# Mutating a minibinder against Listeria SecB

The target is the preprotein translocase subunit SecB from Listeria: MKLELIAMTVNELNMVRVGYDDTKIGSEYSDVEIVEIDLADEGEGYFELIFKTGAQIDDLLYYSASIQAKIVAHEIDNETFESEITENIDEAAMPLFAKASQLLTNLSAEVSPIPQIVLFSANYDDSQD

The starting binder is an 88-residue miniprotein: SLLDFLDDLFDIDDAEEDDGHYVIDASPKGSDDELTLYIDIYVDEDGDIDRVELTAEVEDIDAVMAALAPVIRYLSRLGDSIFHFRPR

The predicted pose of the binder on its target:
Amino acid sequence: MKLELIAMTVNELNMVRVGYDDTKIGSEYSDVEIVEIDLADEGEGYFELIFKTGAQIDDLLYYSASIQAKIVAHEIDNETFESEITENIDEAAMPLFAKASQLLTNLSAEVSPIPQIVLFSANYDDSQD
Amino acid sequence: SLLDFLDDLFDIDDAEEDDGHYVIDASPKGSDDELTLYIDIYVDEDGDIDRVELTAEVEDIDAVMAALAPVIRYLSRLGDSIFHFRPR
Repeated sequence: MKLELIAMTVNELNMVRVGYDDTKIGSEYSDVEIVEIDLADEGEGYFELIFKTGAQIDDLLYYSASIQAKIVAHEIDNETFESEITENIDEAAMPLFAKASQLLTNLSAEVSPIPQIVLFSANYDDSQD
Repeated sequence: SLLDFLDDLFDIDDAEEDDGHYVIDASPKGSDDELTLYIDIYVDEDGDIDRVELTAEVEDIDAVMAALAPVIRYLSRLGDSIFHFRPR
């Protein structure tokens, strides 16, 4: 299965800066969801992923984001396509992680007097190593 | 001031105040189909800014982040602040 990213859309981007006396900001989460799966011509497929994340960087900043990718898959087996997406979902979502990291790091640099780095990375669980 | 700062960069479509709550609607000069800004400022009983909220409705969030950077920086320095970016 070979993947081609054809579109990426930022559905939502939020950042909250609060004072030191506010201890409640928001829930922490990081989730990738499959929101569409379609089969096309033989050996070709299509799917969409949404990356949704929210977390506190320090006592002062909370962020949340929702980013969606549209992906074409080549050299697929129609009978195993959905299971292969699920098994490789973190690798397929790497462009979403990179975009979220870029946007949130850039936004935090404008909001905070002390620059903050927000980094998301793909799952490193490669059993062949 | 905030209104002077915004007027340099944007057209102020509406500005209202009610009991310490300021509501400002703004759009880019020359074209308003890419971005709309909604700014809410809450002033406490002592006359200090308690909180600032910005909501940006944009065609493409990624494309406008550089243009909004000065506004975000200005507002974040006023006090506690909340920034929302969403598609139109």

The site on the target combines a strand and adjoining loop, from Thr9 to Gly19, with a helical face bearing Lys99, Leu103, Leu107, Glu110 and Val111. The binder's strand 5 pairs with the target strand through backbone hydrogen bonds, while its helix 2 lies against the helical face and reaches Val10 and Leu13.

All structures and binding outcomes here come from computed predictions, not measurements. Each trial mutates the running best and is compared with it.

## Trial 1: I61A and H84R

With I61A and H84R, the binder is predicted to bind much more weakly. Beforehand, Ile61 in helix 2 rests against the target's Val10 and Leu13, and His84 in strand 5 hydrogen-bonds to its Asn14. Alanine offers less hydrophobic surface and arginine changes the hydrogen-bonding geometry, but the variant has no reliable pose to show which matters.

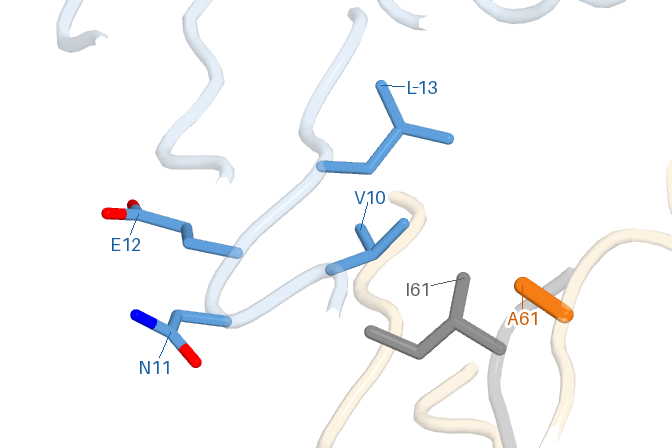
I61A near Val10 and Leu13, with the old side chain gray, the new one orange and target residues blue. Each close-up shows one of several predicted models, with close polar atoms joined by dashes; the text counts only contacts that most of the models share.

## Trial 2: R77W and R86Q

The predicted effect of R77W and R86Q is negative. The binder's Arg77, in helix 2, only grazes the target's Arg17, and tryptophan finds no lasting partner. Position 86 brushes the target's Asn11 before and after. Elsewhere, the binder's Ser76 gains a hydrogen bond to the Glu110 backbone and its Ile61 loses Leu13. These shifts do not clearly explain the decline.

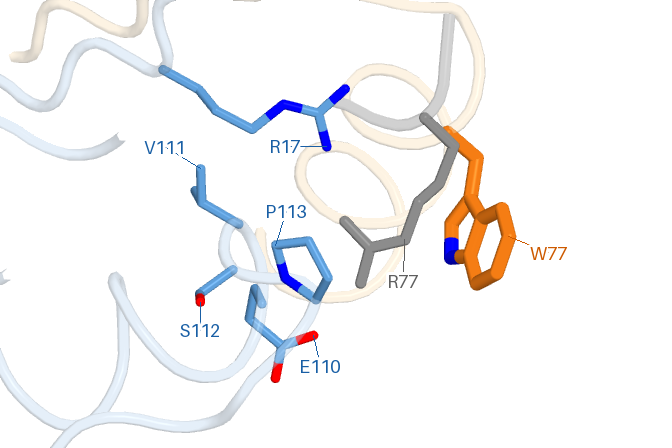
R77W near the target's Arg17 and Val111.

## Trial 3: S81A and P87R

Carrying S81A and P87R in strand 5, the design is predicted to bind far better. Ala81 keeps serine's backbone pairing with the target's Arg17. Pro87 merely lies against the target's Asn11, whereas Arg87 also reaches Thr9 and pairs with the Asn11 backbone. The binder's Gly79 gains a backbone hydrogen bond to Arg17 too.

Proline lacks a backbone NH, so replacing it plausibly extends the strand pairing, although the two mutations are not tested separately. Both carry forward into the new running best.

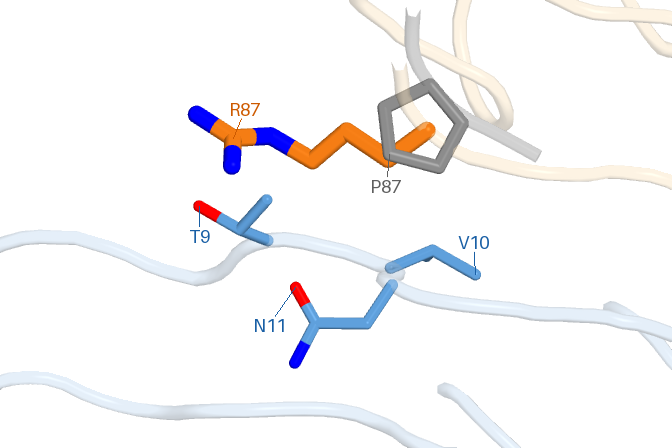
P87R beside the target's Thr9 and Asn11.

## Trial 4: R77Y and D80Q

R77Y with D80Q has a strongly negative predicted effect. In the running best, Arg77 hydrogen-bonds to the target's Val111 backbone, and Asp80 touches its Val18 and bonds to its Gly19 backbone. Each also sits near a like charge on the target, Arg17 and Asp21 respectively. The variant cannot be placed with confidence, but those hydrogen bonds may be worth more than relief from repulsion.

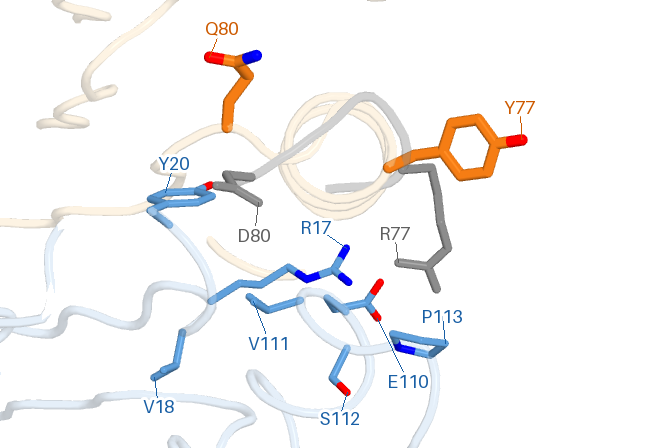
D80Q and R77Y near the target's Arg17, Val18 and Val111.

## Trial 5: R73L and H84R

Combining R73L and H84R gives a design predicted to bind far worse. Arg73 in helix 2 forms a salt bridge with the target's Glu110, which uncharged leucine cannot make. His84, which touches and hydrogen-bonds to the target's Asn14, is replaced again. No dependable pose emerges, and either change could be responsible.

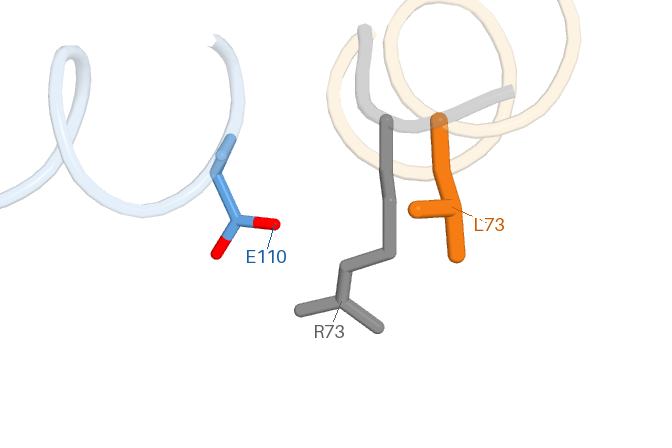
R73L near the target's Glu110, with the variant laid onto the earlier design's pose.

## Trial 6: I61P and F83Y

For I61P and F83Y, the predicted effect is sharply negative. Ile61 now contacts the target's Val10, Glu12 and Leu13, while Phe83 pairs with its Met15 backbone and packs against Val111. Proline constrains the helix backbone, and tyrosine brings a hydroxyl to a nonpolar contact. Both are plausible costs, but the variant's position is too uncertain to tell.

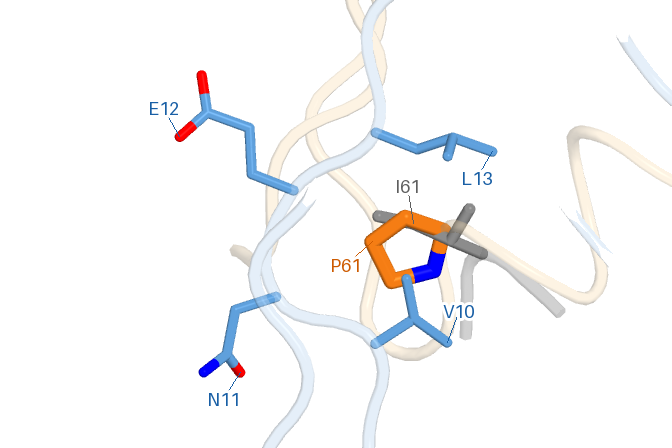
I61P near the target's Val10, Glu12 and Leu13, overlaid on the earlier design's pose.

## Trial 7: F85I and R87A

The binder bearing F85I and R87A is predicted to bind much more weakly. Phe85 pairs with the target's Leu13 backbone and packs against Leu13 and Leu107, bridging strand and helix. Isoleucine may fall short of that span, and alanine lacks Arg87's reach toward the target's Thr9. No trustworthy pose is available to check either idea.

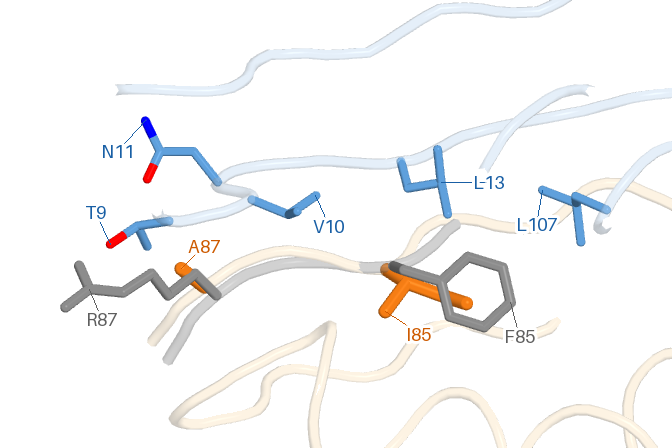
F85I and R87A near the target's Thr9, Asn11, Leu13 and Leu107.

## Trial 8: I61S and H84N

I61S and H84N together are predicted to bind far worse. Small, polar serine is a poor chemical match for the target's Val10 and Leu13. Asparagine could in principle hydrogen-bond to the target's Asn14 as His84 does, but the variant's placement is unresolved, so it cannot be judged alone.

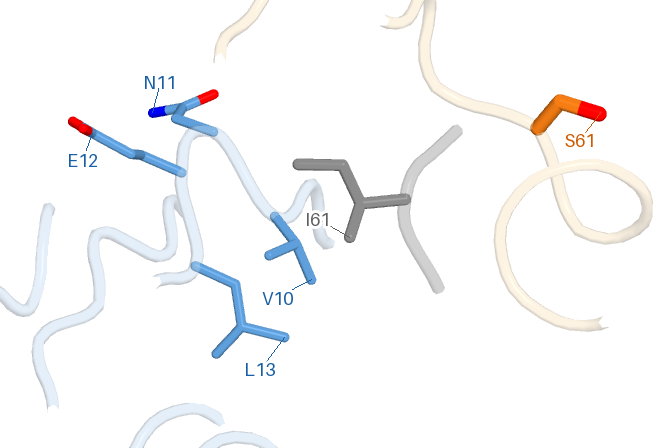
I61S near the target's Val10 and Leu13, superimposed on the earlier design's pose.

## Trial 9: F83V and R87S

A large negative effect is predicted for F83V and R87S. Both shorten strand 5 side chains that lie on the target, Phe83 on Val111 and Arg87 on Thr9 and Asn11. The new residues could still pair through their backbones, yet no convincing pose results, suggesting that side-chain packing matters too.

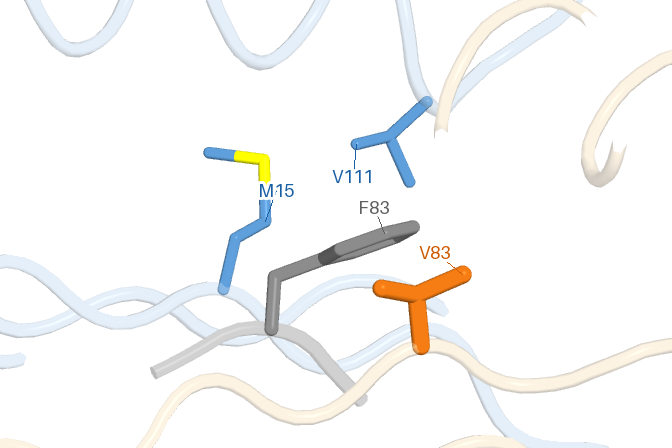
F83V near the target's Met15 and Val111, shown on the earlier design's pose.

## Trial 10: I61P and R87P

With I61P and R87P, the design is predicted to bind much worse. Pro61 still touches the target's Val10 and Leu13 but loses Glu12. Pro87 touches Asn11 but gives up the backbone pairing and Thr9, consistent with the reading of trial 3.

The binder's Asp60 gains a salt bridge to Lys99 and its Asp62 reaches Gln102 and Leu103, while its Met65 leaves Leu13 and its Asp80 leaves Val18 and Gly19. The new contacts apparently do not compensate.

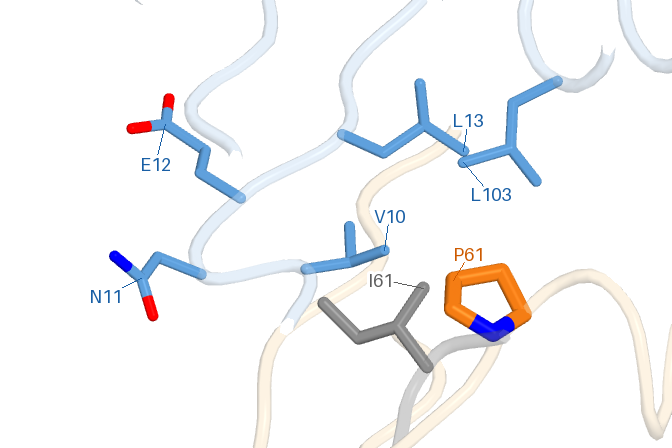
I61P near the target's Val10, Leu13 and Leu103.

## Trial 11: R77T and F83W

The R77T and F83W variant is predicted to bind far more weakly. Trp83 keeps the backbone pairing with the target's Met15 and the contact with Val111, and adds packing on Met15. Thr77 loses arginine's hydrogen bond to the Val111 backbone and makes no persistent contact. That loss may outweigh the added packing, or the larger ring may fit less well.

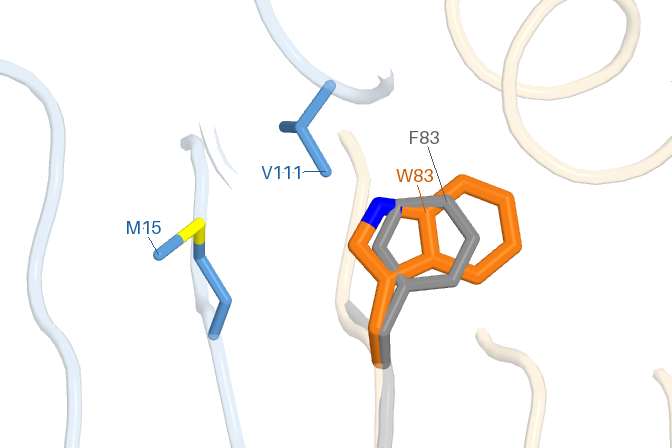
F83W beside the target's Met15 and Val111.

## Trial 12: R73E and R77F

The predicted effect of R73E plus R77F is heavily negative. Glu73 puts a negative charge beside the target's Glu110, turning a salt bridge into likely repulsion. Phe77 loses the bond to the target's Val111 and finds no stable substitute. The binder's Arg86 picks up Glu12, but its Asp80 loses Val18 and Gly19 and its Phe85 loses Leu107, suggesting a wider loosening.

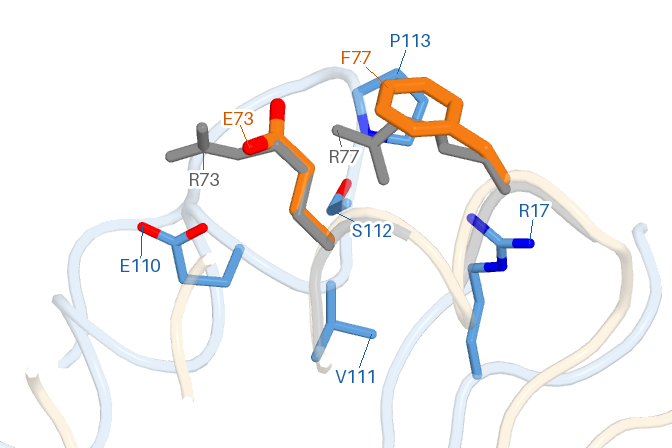
R77F and R73E near the target's Arg17, Glu110 and Val111.

## Trial 13: A69L and G79N

After A69L and G79N, the binder is predicted to bind far worse. Ala69 in helix 2 sits against the target's Glu110, where leucine may be too bulky. Gly79, in a loop, bonds through its backbone to the target's Arg17, perhaps using a conformation that suits glycine best. Without a reliable pose, both explanations remain tentative.

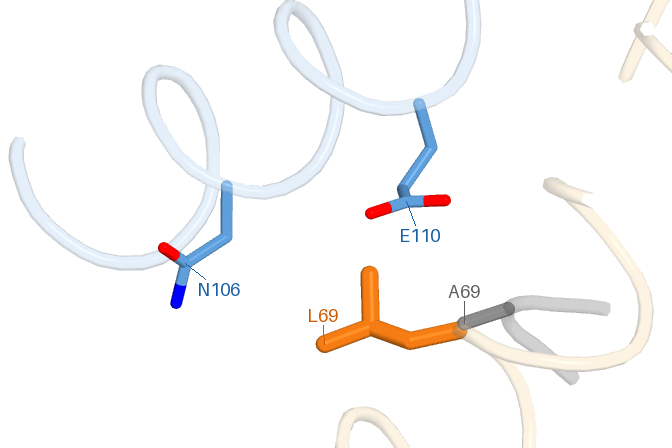
A69L near the target's Asn106 and Glu110.

## Trial 14: D62E and I72V

With D62E and I72V in helix 2, the design is predicted to bind more tightly. Glu62 keeps aspartate's packing and salt bridge with the target's Lys99, and Val72 keeps isoleucine's contacts with Leu107 and Glu110. A longer acid and a smaller hydrophobic residue may fit more comfortably, but the unchanged partners do not explain the gain. Both mutations join the running best.

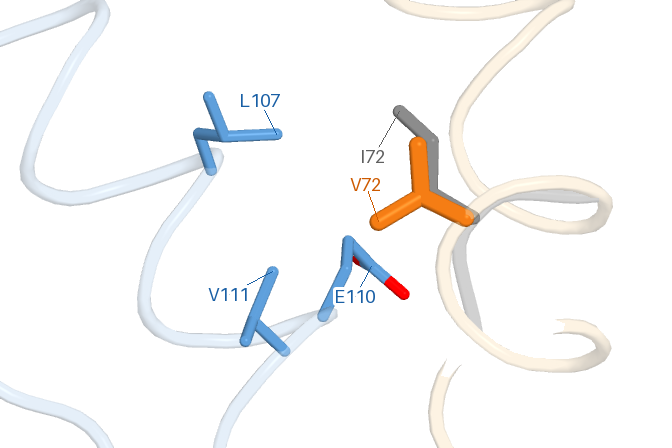
I72V beside the target's Leu107, Glu110 and Val111.

## Trial 15: V72R and F85M

V72R paired with F85M is predicted to bind much worse. Arg72 forms a salt bridge with the target's Glu110 but gives up Leu107, while the binder's Ala69 and Arg73 lose Glu110. The new bridge thus seems only to displace the old one.

Met85 retains phenylalanine's contacts with the target's Leu13 and Leu107 and adds a backbone hydrogen bond to Asn14. Elsewhere, the binder's Arg51 gains Tyr20, its Ile61 gains Glu12 and Leu13, and its Asp80 loses Val18. New contacts need not mean a better predicted interface.

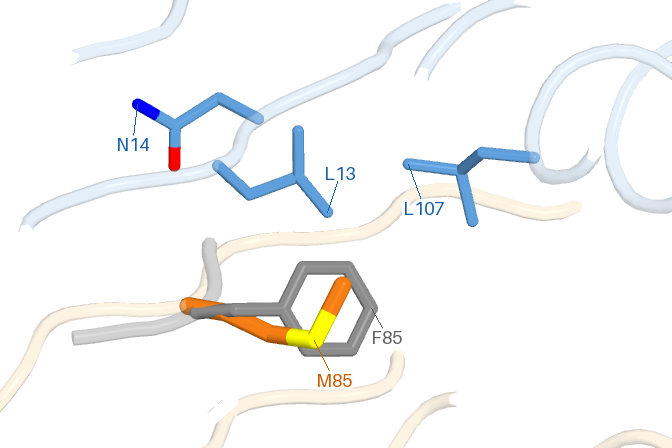
F85M beside the target's Leu13, Asn14 and Leu107.

## Trial 16: G20D and I61S

For G20D with I61S, the predicted effect is strongly negative, and the pose is uncertain. The binder's Gly20 lies in a loop with no regular target contact, whereas its Ile61 packs on the target's Val10. Losing that hydrophobic contact is the more direct explanation, although replacing glycine could disturb the binder's fold.

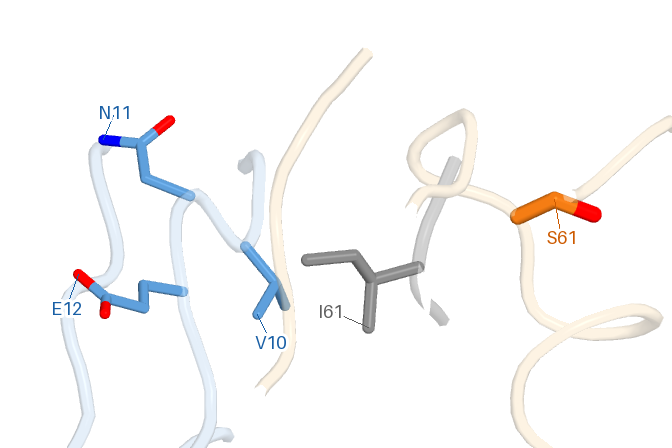
I61S near the target's Val10, placed on the earlier design's pose.

## The overall best design

The best design comes from trial 14 and carries D62E, I72V, S81A and P87R. It is predicted to bind far better than the start, with a confidently modelled interface.

Its sequence is: SLLDFLDDLFDIDDAEEDDGHYVIDASPKGSDDELTLYIDIYVDEDGDIDRVELTAEVEDIEAVMAALAPVVRYLSRLGDAIFHFRRR

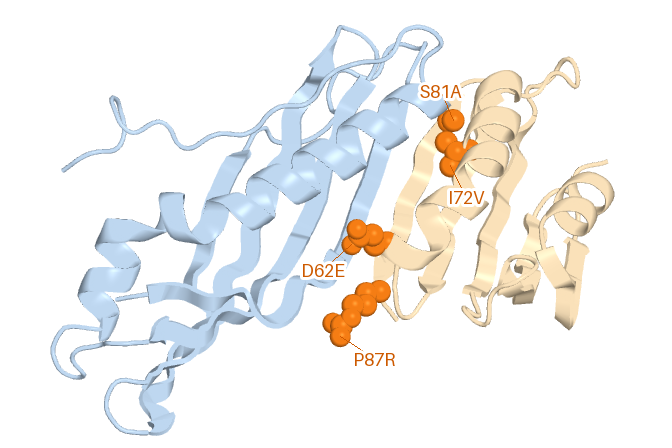
The final complex, with the target pale blue, the binder pale orange and side chains that differ from the start as orange spheres.

## What this target wants from a binder

The predictions favor an extended strand pairing, with binder positions 81, 83, 85 and 87 matched to the target's Arg17, Met15, Leu13 and Asn11. Along that strand they favor phenylalanine at 83 and 85 against Val111 and Leu107, histidine at 84 for Asn14, aspartate at 80 for the Gly19 backbone, and arginine at 87 reaching Thr9.

On helix 2, they favor isoleucine at 61 against Val10, a small residue at 69 and a compact hydrophobic one at 72 against Leu107. Charges should be complementary, with an acid at 62 for Lys99 and arginine at 73 for Glu110. Every variant that replaces the binder's Arg77 also fares worse.

The predictions argue against proline at 87, small or polar residues at 61, a negative charge facing Glu110, and trading hydrophobic packing for a competing salt bridge. Because the mutations all come in pairs, each single-position preference remains an inference.